The target is a DivIVA domain-containing protein from Microbacterium, or possibly one domain of it. The site is a largely helical surface, bordered by loops, where aspartates lie beside a hydrophobic patch.

Target sequence: MTGSGGLTAAEVAGARIPVRRLGSRYDIADVDRFLNECRATLEAWERARATATGLSAGDVATTSFGSPRGFTPGYDADAVDDLLDRIVVRLRELAG

Starting binder, a nanobody: EVQLVESGGGLVQAGGSLRLSCVASGIIFRGSSMAWYRQPPGNERDWVATIFTASTVYADSVKGRFTVSRDNAKNTLYLQMNSLEPEDTATYYCWDNKNRIWGQGTLVTVSS

Backbone model:
Amino acid sequence: MTGSGGLTAAEVAGARIPVRRLGSRYDIADVDRFLNECRATLEAWERARATATGLSAGDVATTSFGSPRGFTPGYDADAVDDLLDRIVVRLRELAG
Amino acid sequence: EVQLVESGGGLVQAGGSLRLSCVASGIIFRGSSMAWYRQPPGNERDWVATIFTASTVYADSVKGRFTVSRDNAKNTLYLQMNSLEPEDTATYYCWDNKNRIWGQGTLVTVSS
């Protein structure tokens, strides 16, 4: 049974995160790589195939990303943090 | 300049409680993910807890005993520590993920 009531793998994959050239922002490649792991973890739960190799809420809570310098583009840090918060909530519901 | 300053550490007997504060200056505090870490004497820095906008995640060793909260109006992060054990003895640090900065630390000593 998939998808009722919580954040889905598809929503993570389709998330649109604002890109900034100034201010607090995270390295795009770092975030994309980690969100892909989050998506895969959520997919595994959705297919009832979750394993010990998936991410836990603790793994999300301890992740950090590089910060671009100068005018190098990066993902808006607050938007990334809000998405990670939603992922944490979902992982805890699933592990539950 | 962004700074994090922890306070509230001290000597407490086992079973006691302490409340730590971390005051942020030079940043807009709202919405930031923040964390508490601790470094026991002679050991590496260990993760304690992370607070997001809506959720808080705790290390297993402190779950049920420690509570993180924050007051965005005061730019302050709190760590309420209850049922303290000698193994909780450490320097406690706050961490701001967005700005990638550590506080200076506050020492907590739990005596038996």
């Amino acid at each position: 049974m998939t998808g009722s009531g919580g954040l889905t793998a598809a929503e993570v994959a389709g998330a649109r995160i604002p890109v900034r050239r100034l201010g607090s922002r995270y390295d795009i490649a770092d975030v994309d790589r980690f969100l892909n792991e989050c998506r895969a973890t959520l997919e595994a739960w959705e297919r009832a195939r979750a394993t010990a190799t998936g991410l836990s809420a603790g793994d999300v809570a301890t992740t950090s990303f590089g910060s671009p310098r100068g005018f190098t583009p990066g993902y808006d840090a607050d938007a990334v943090d809000d998405l990670l918060d939603r992922i944490v909530v979902r992982l805890r519901e699933l592990a539950g | 300049e962004v700074q994090l300053v922890e306070s509230g550490g001290g000597l407490v007997q086992a079973g006691g409680s302490l409340r730590l504060s971390c005051v942020a200056s030079g940043i807009i505090f709202r919405g930031s993910s923040m964390a508490w870490y601790r470094q026991p004497p002679g050991n590496e820095r260990d993760w304690v807890a992370t607070i997001f906008t809506a959720s808080t995640v705790y290390a297993d060793s402190v779950k049920g005993r420690f509570t993180v909260s924050r007051d965005n109006a005061k730019n302050t992060l709190y760590l309420q520590m209850n049922s303290l054990e000698p193994e909780d003895t450490a320097t406690y640090y706050c961490w701001d993920n967005k700005n990638r900065i550590w506080g200076q630390g506050t020492l907590v000593t739990v005596s038996s």

All structures and binding outcomes here come from computation, not from measurement. Numbering is sequential along each chain rather than by an antibody scheme. Swaps are always in the binder, and target residues are marked as such. Each variant is made from and compared with the parent, the best design so far.

Problem. In CDR1, S32 grazes target D81 and the S33 backbone hydrogen-bonds to it. In CDR2, F52 rests against target A61, D85 and V88. What does S32→L/S33→P/F52→W do?

Solution. Predicted affinity is far lower, and no reliable pose emerges. Proline cannot donate a backbone hydrogen bond and tryptophan may crowd the patch, but the effects cannot be separated.

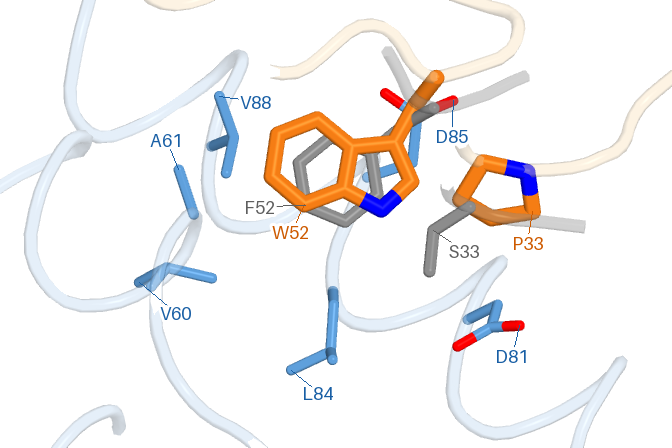
F52→W and S33→P near target A61, D81, D85 and V88, with old side chains gray, new ones orange and target residues blue. Only one of the repeated predictions is pictured each time, with dashes for its possible hydrogen bonds; a bond that most other predictions lack is treated as absent in the text.

Problem. S32→N/F52→I/N99→V changes the ring lying on target A61, D85 and V88, along with two light contacts: S32 with target D81, and CDR3's N99 with target S24. How does it fare?

Solution. The modelled interaction gets much weaker, with no dependable placement. A β-branched isoleucine may fit poorly where a flat ring lay, although the other swaps could contribute.

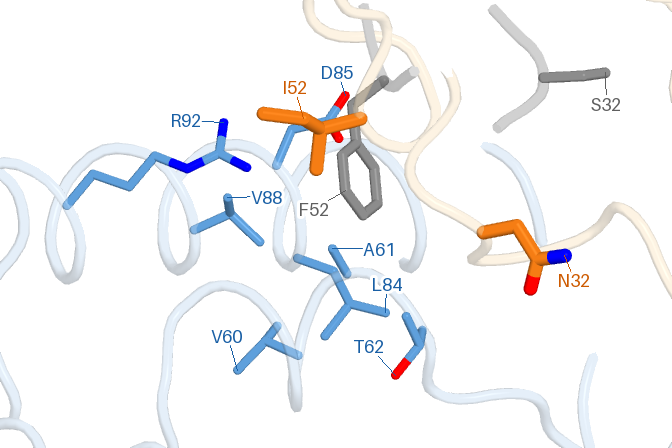
F52→I and S32→N, shown with target A61, L84, D85 and V88.

Problem. In CDR2, S55 hydrogen-bonds to target D85 through both backbone and side chain, and V57 sits on target A57, A61 and V88. CDR3's K98 lies against target S24 and A77 and forms a salt bridge with target D78. What follows from S55→M/V57→M/K98→V?

Solution. Predicted affinity drops sharply, and the pose is uncertain. Losing the hydroxyl and the positive charge plausibly deprives two target aspartates of their side-chain partners.

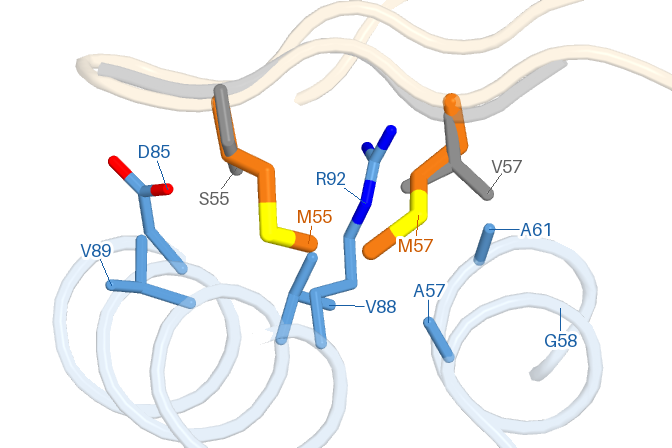
V57→M and S55→M overlaid on the parent's pose, near target A57, A61, D85 and V88.

Problem. The backbone of CDR2's A54 bonds to target D85, V57 covers the hydrophobic patch, and K98 pairs with target D78. What about A54→S/V57→R/K98→F?

Solution. The modelled interaction is far weaker, and the binder finds no trustworthy position. Charge is added at a nonpolar surface and removed beside an acid, and either could be costly.

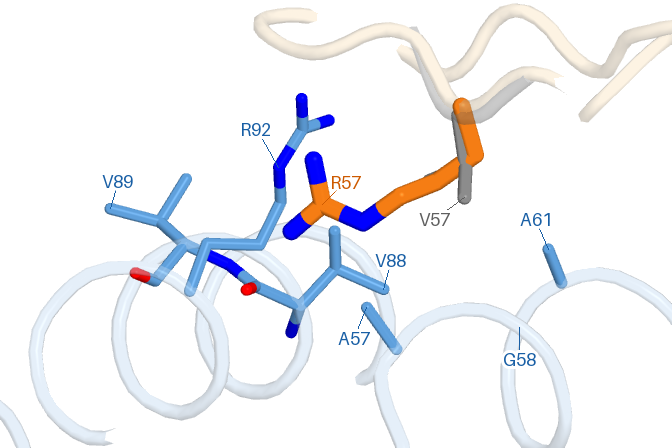
V57→R on the parent's pose, beside target A57, A61, V88 and R92.

Problem. S55 bonds to target D85, and CDR3's R100 to the backbone of target F65. Where does S55→R/R100→Q take the design?

Solution. To much lower predicted affinity, without a convincing pose. Arginine complements aspartate in charge but may be too large for serine's place, and glutamine has less reach than R100.

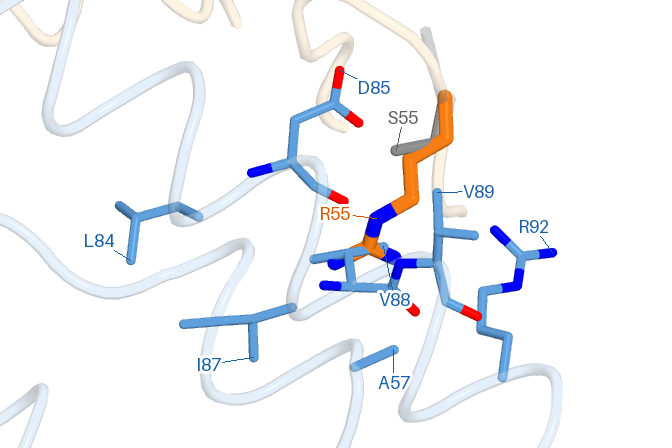
S55→R on the parent's pose, with target D85, V88, V89 and R92.

Problem. CDR1's G31 brushes target D81, S55 bonds to target D85, and the backbone of CDR2's T56 bonds to target R92. What is the effect of G31→D/S55→A/T56→N?

Solution. The modelled interaction weakens greatly, leaving no reliable contacts to inspect. Alanine lacks serine's hydroxyl, and the new aspartate may be repelled by the target's own.

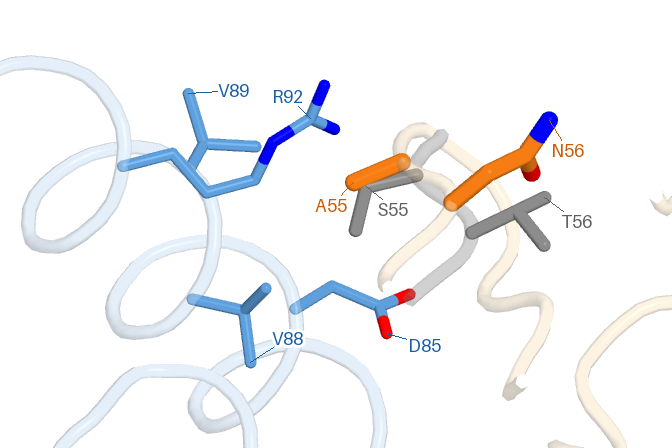
S55→A and T56→N beside target D85, V88, V89 and R92.

Problem. G31 and N99 make only glancing contact with target D81 and S24, respectively. How does G31→L/N99→A compare with the parent?

Solution. Its predicted affinity is far lower and its placement unresolved. Such faint contacts do not explain the loss; perhaps CDR1 depends on glycine's small size or backbone freedom.

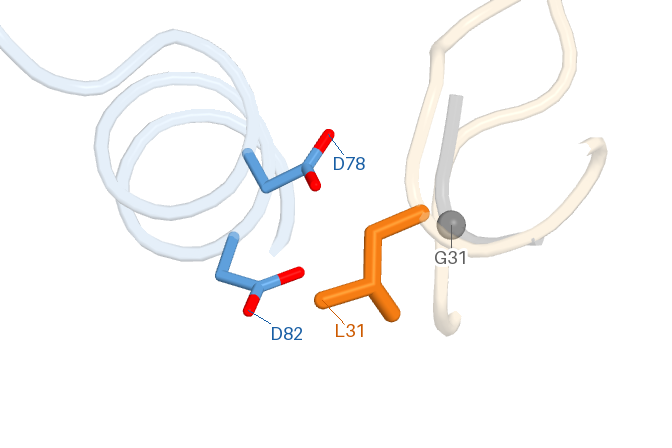
G31→L on the parent's pose, near target D78 and D82.

Problem. F52 lies on target A61, D85 and V88, while N99 skims target S24. What happens with F52→L/N99→Q?

Solution. The modelled interaction gets weaker. L52 still meets target D85 and V88 but loses target A61, and Q99 remains marginal. T53 gains packing against target D85, while K98 loses its contact with target S24. Leucine probably covers the patch less fully than the ring, though this swap is not isolated.

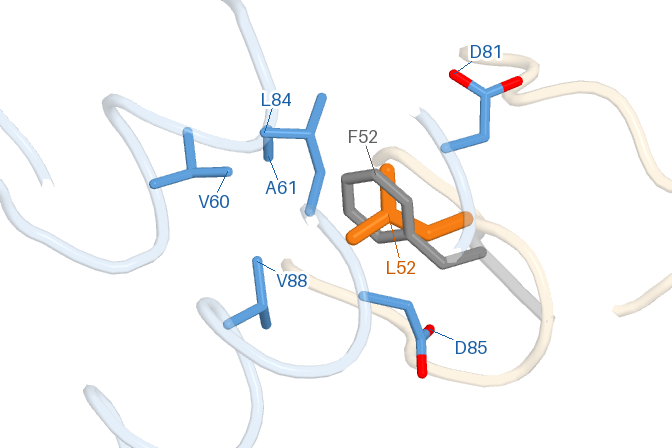
F52→L among target A61, L84, D85 and V88.

Problem. CDR1's R30 grazes target D78, and the backbones of T53 and A54 in CDR2 bond to target D85. What does R30→H/T53→N/A54→K bring?

Solution. Predicted affinity is higher, and this variant becomes the parent. Both backbone bonds survive, K54 also leans on target D85, and CDR3's N97 gains a hydrogen bond to target Y26. H30 makes no lasting contact. Lysine beside an acidic helix is a plausible help, but no swap can be credited alone.

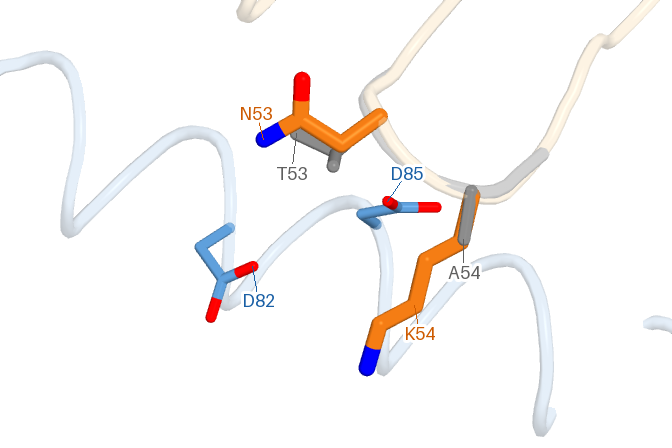
T53→N and A54→K beside target D82 and D85.

Problem. K54 now engages target D85, V57 sits on the hydrophobic patch, and K98 forms its salt bridge with target D78. How does K54→A/V57→I/K98→W fare?

Solution. The modelled interaction becomes much weaker, with no credible pose. Removing two lysines probably reduces attraction to the acidic site, and the added bulk may fit poorly.

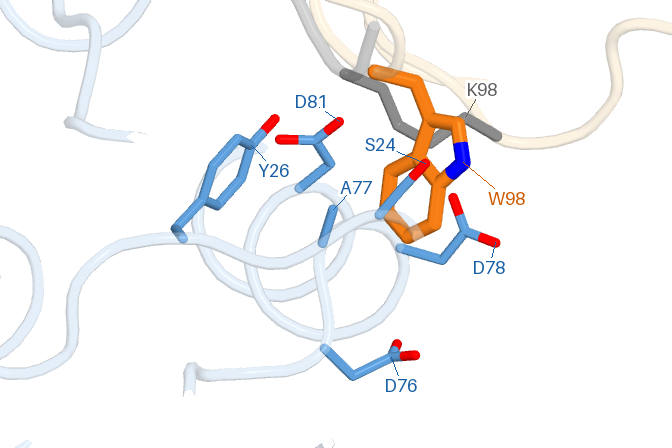
K98→W on the parent's pose, near target S24, Y26, A77 and D78.

Problem. In this parent, S33 rests against target D81, while N53 and S55 hydrogen-bond to target D85. What comes of S33→T/N53→V/S55→N?

Solution. Predicted affinity falls a long way, and the binder cannot be placed with confidence. New branching at 33 and 53, or a longer side chain at 55, might disturb the close approach to the target's helix.

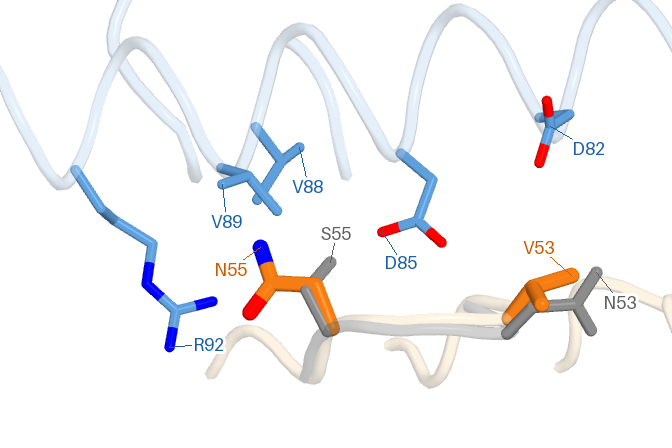
S55→N and N53→V on the parent's pose, with target D82, D85 and V89.

Problem. S55, K98 and R100 make polar contacts with target D85, D78 and the F65 backbone, respectively. What does S55→L/K98→T/R100→G do?

Solution. It makes the modelled interaction far weaker and the pose unreliable. A hydroxyl and two positive charges disappear together, probably loosening both CDR2 and CDR3.

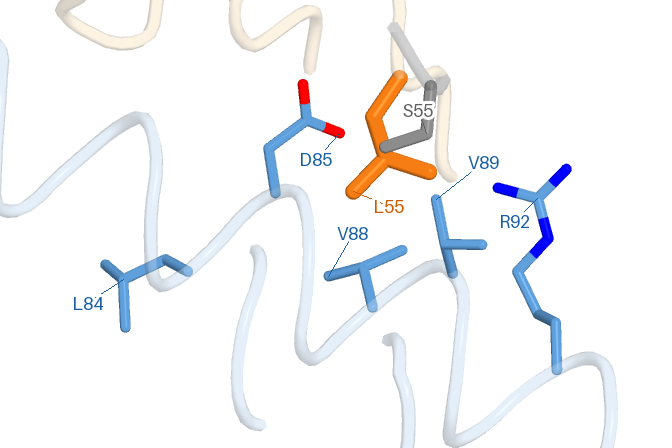
S55→L on the parent's pose, beside target D85, V88 and V89.

Problem. S33 touches target D81, and the N53 backbone bonds to target D85. What is expected of S33→R/N53→K?

Solution. The modelled interaction gets stronger, and both swaps pass into the new parent. R33 forms a salt bridge with target D81 and hydrogen-bonds to target Y26 and the backbone of target T63. K53 keeps the backbone bond and adds a salt bridge with target D82. Elsewhere, K98 gains packing against target D78 and R100 a bond to target S64, while N97 loses its bond to target Y26. Long, positive side chains appear to pair with aspartates that the short, neutral ones left without a countercharge.

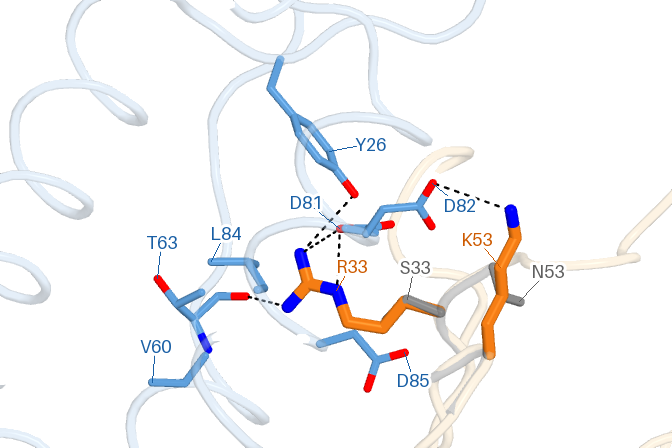
S33→R and N53→K with target Y26, T63, D81, D82 and D85.

Problem. R33 and K53 pair with target D81 and D82, and R100 bonds to target S64 and F65. How does R33→S/K53→S/R100→Q compare?

Solution. Predicted affinity is much lower. S33 hydrogen-bonds to target D81, S53 only brushes target D82 and D85, and Q100 keeps just the bond to target F65. N97 regains target Y26, but K98 packs less against target D78, and N99 loses a bond the parent makes to target S24. Neutral hydrogen bonds seem a poor substitute for the lost salt bridges.

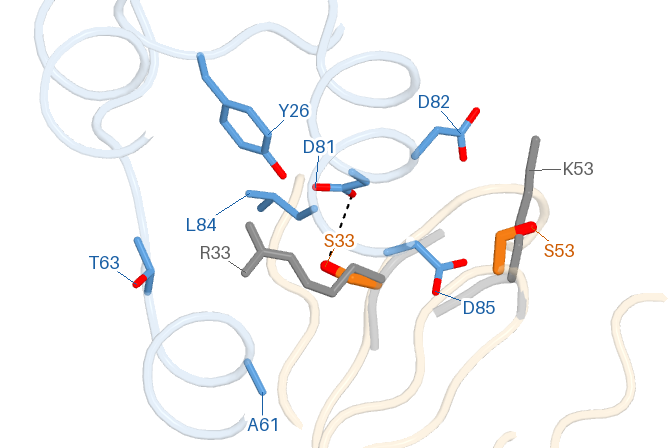
R33→S and K53→S near target Y26, D81, D82 and D85.

Problem. R33 links target Y26, T63 and D81, the T56 backbone bonds to target R92, and V57 covers target A57, A61 and V88. What results from R33→S/T56→P/V57→R?

Solution. The modelled interaction is greatly weakened, and no dependable pose remains. Serine is unlikely to span arginine's partners, proline may distort CDR2, and R57 would bring charge to a nonpolar surface.

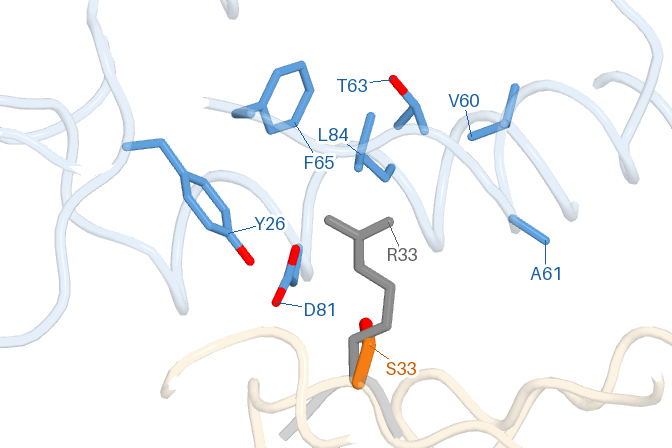
R33→S on the parent's pose, with target Y26, T63 and D81.

Problem. F52 now contacts target A61, L84, D85 and V88, T56 bonds to target R92, and K98 pairs with target D78. What about F52→Y/T56→E/K98→F?

Solution. Predicted affinity is far lower, with the placement in doubt. Tyrosine may bury a hydroxyl, and the other swaps make the binder more negative against an acidic site, despite nearby target R92.

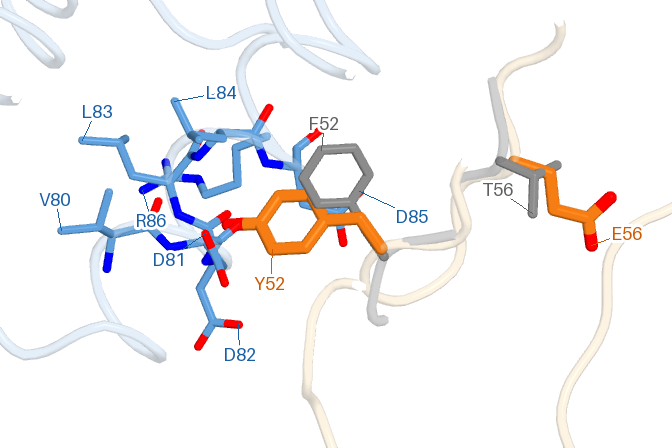
F52→Y and T56→E on the parent's pose, with target D81, L84, D85 and R86.

Problem. The K54 backbone bonds to target D85, N97 grazes target Y26 and T63, and K98 lies along target S24, A77 and D78, forming a salt bridge with the aspartate. What does K54→H/N97→S/K98→L change?

Solution. The modelled interaction gets much weaker, even though most contacts persist. H54 keeps the backbone bond, S97 bonds to target D81, and L98 retains the packing and adds a backbone bond to target S24. The salt bridge is gone, as is N99's bond to target S24. This suggests that packing cannot replace the charge of one or both lysines.

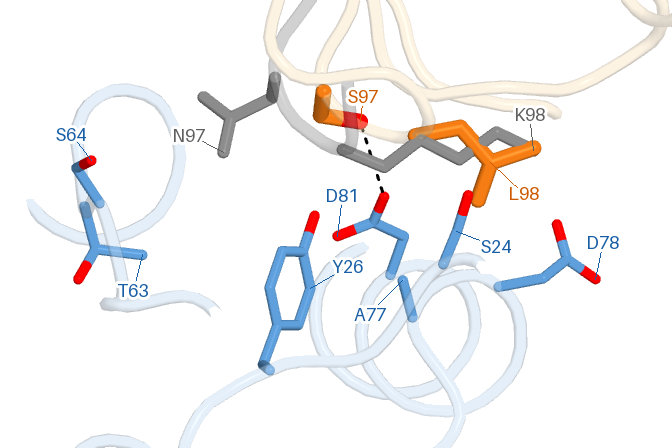
K98→L and N97→S near target S24, A77, D78 and D81.

Problem. S55 holds target D85 by backbone and side chain, while R100 bonds to target S64 and F65. How does S55→H/R100→F turn out?

Solution. Predicted affinity is lower. H55 hydrogen-bonds to target D85 and packs against it and target V89, but the backbones at 53 and 55 both release that aspartate. F100 merely skims target S64, K98 packs less against target D78, and N99 loses its bond to target S24. Histidine may nudge CDR2 out of position, while phenylalanine cannot make arginine's hydrogen bonds.

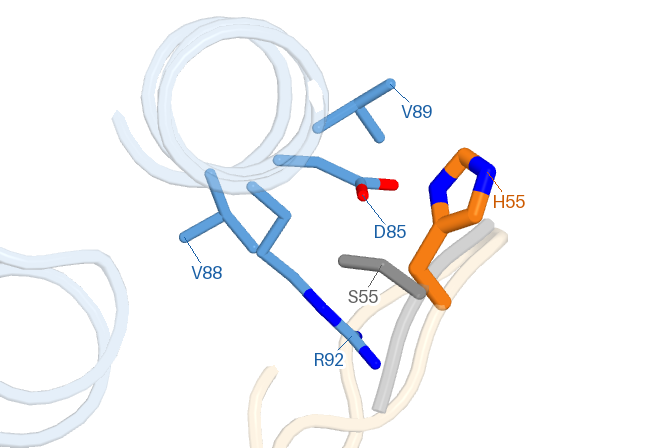
S55→H beside target D85, V88, V89 and R92.

The best design overall is the variant produced by S33→R/N53→K. Relative to the start it carries R30→H/S33→R/T53→K/A54→K. Its predicted affinity is far higher than the starting design's, and its interface is modelled with confidence.

Final sequence: EVQLVESGGGLVQAGGSLRLSCVASGIIFHGSRMAWYRQPPGNERDWVATIFKKSTVYADSVKGRFTVSRDNAKNTLYLQMNSLEPEDTATYYCWDNKNRIWGQGTLVTVSS

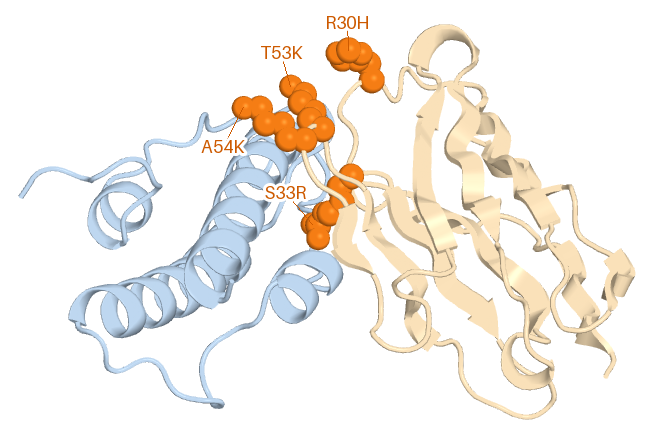
The whole final complex, with the target pale blue, the binder pale orange and side chains that differ from the start as orange spheres.

The predictions favor a binder that meets the target's aspartates with long, positive side chains: R33 at target D81, K53 at target D82 and K98 at target D78. Target D85 calls for a different approach, being held by the CDR2 backbone from 53 to 55 and by the small hydroxyl side chain of S55. The hydrophobic patch around target A61 and V88 suits F52 and V57, supported by W47 and T50, which no variant changes. At the edges, the T56 backbone bonds to target R92, N99 to target S24, and R100 to target S64 and F65.

The predictions disfavor variants that remove the salt bridges, replace S55 even with a positive residue, alter F52, V57 or R100, or put proline where the backbone makes contact. Because every variant combines swaps, these preferences are inferred from patterns rather than established for single positions.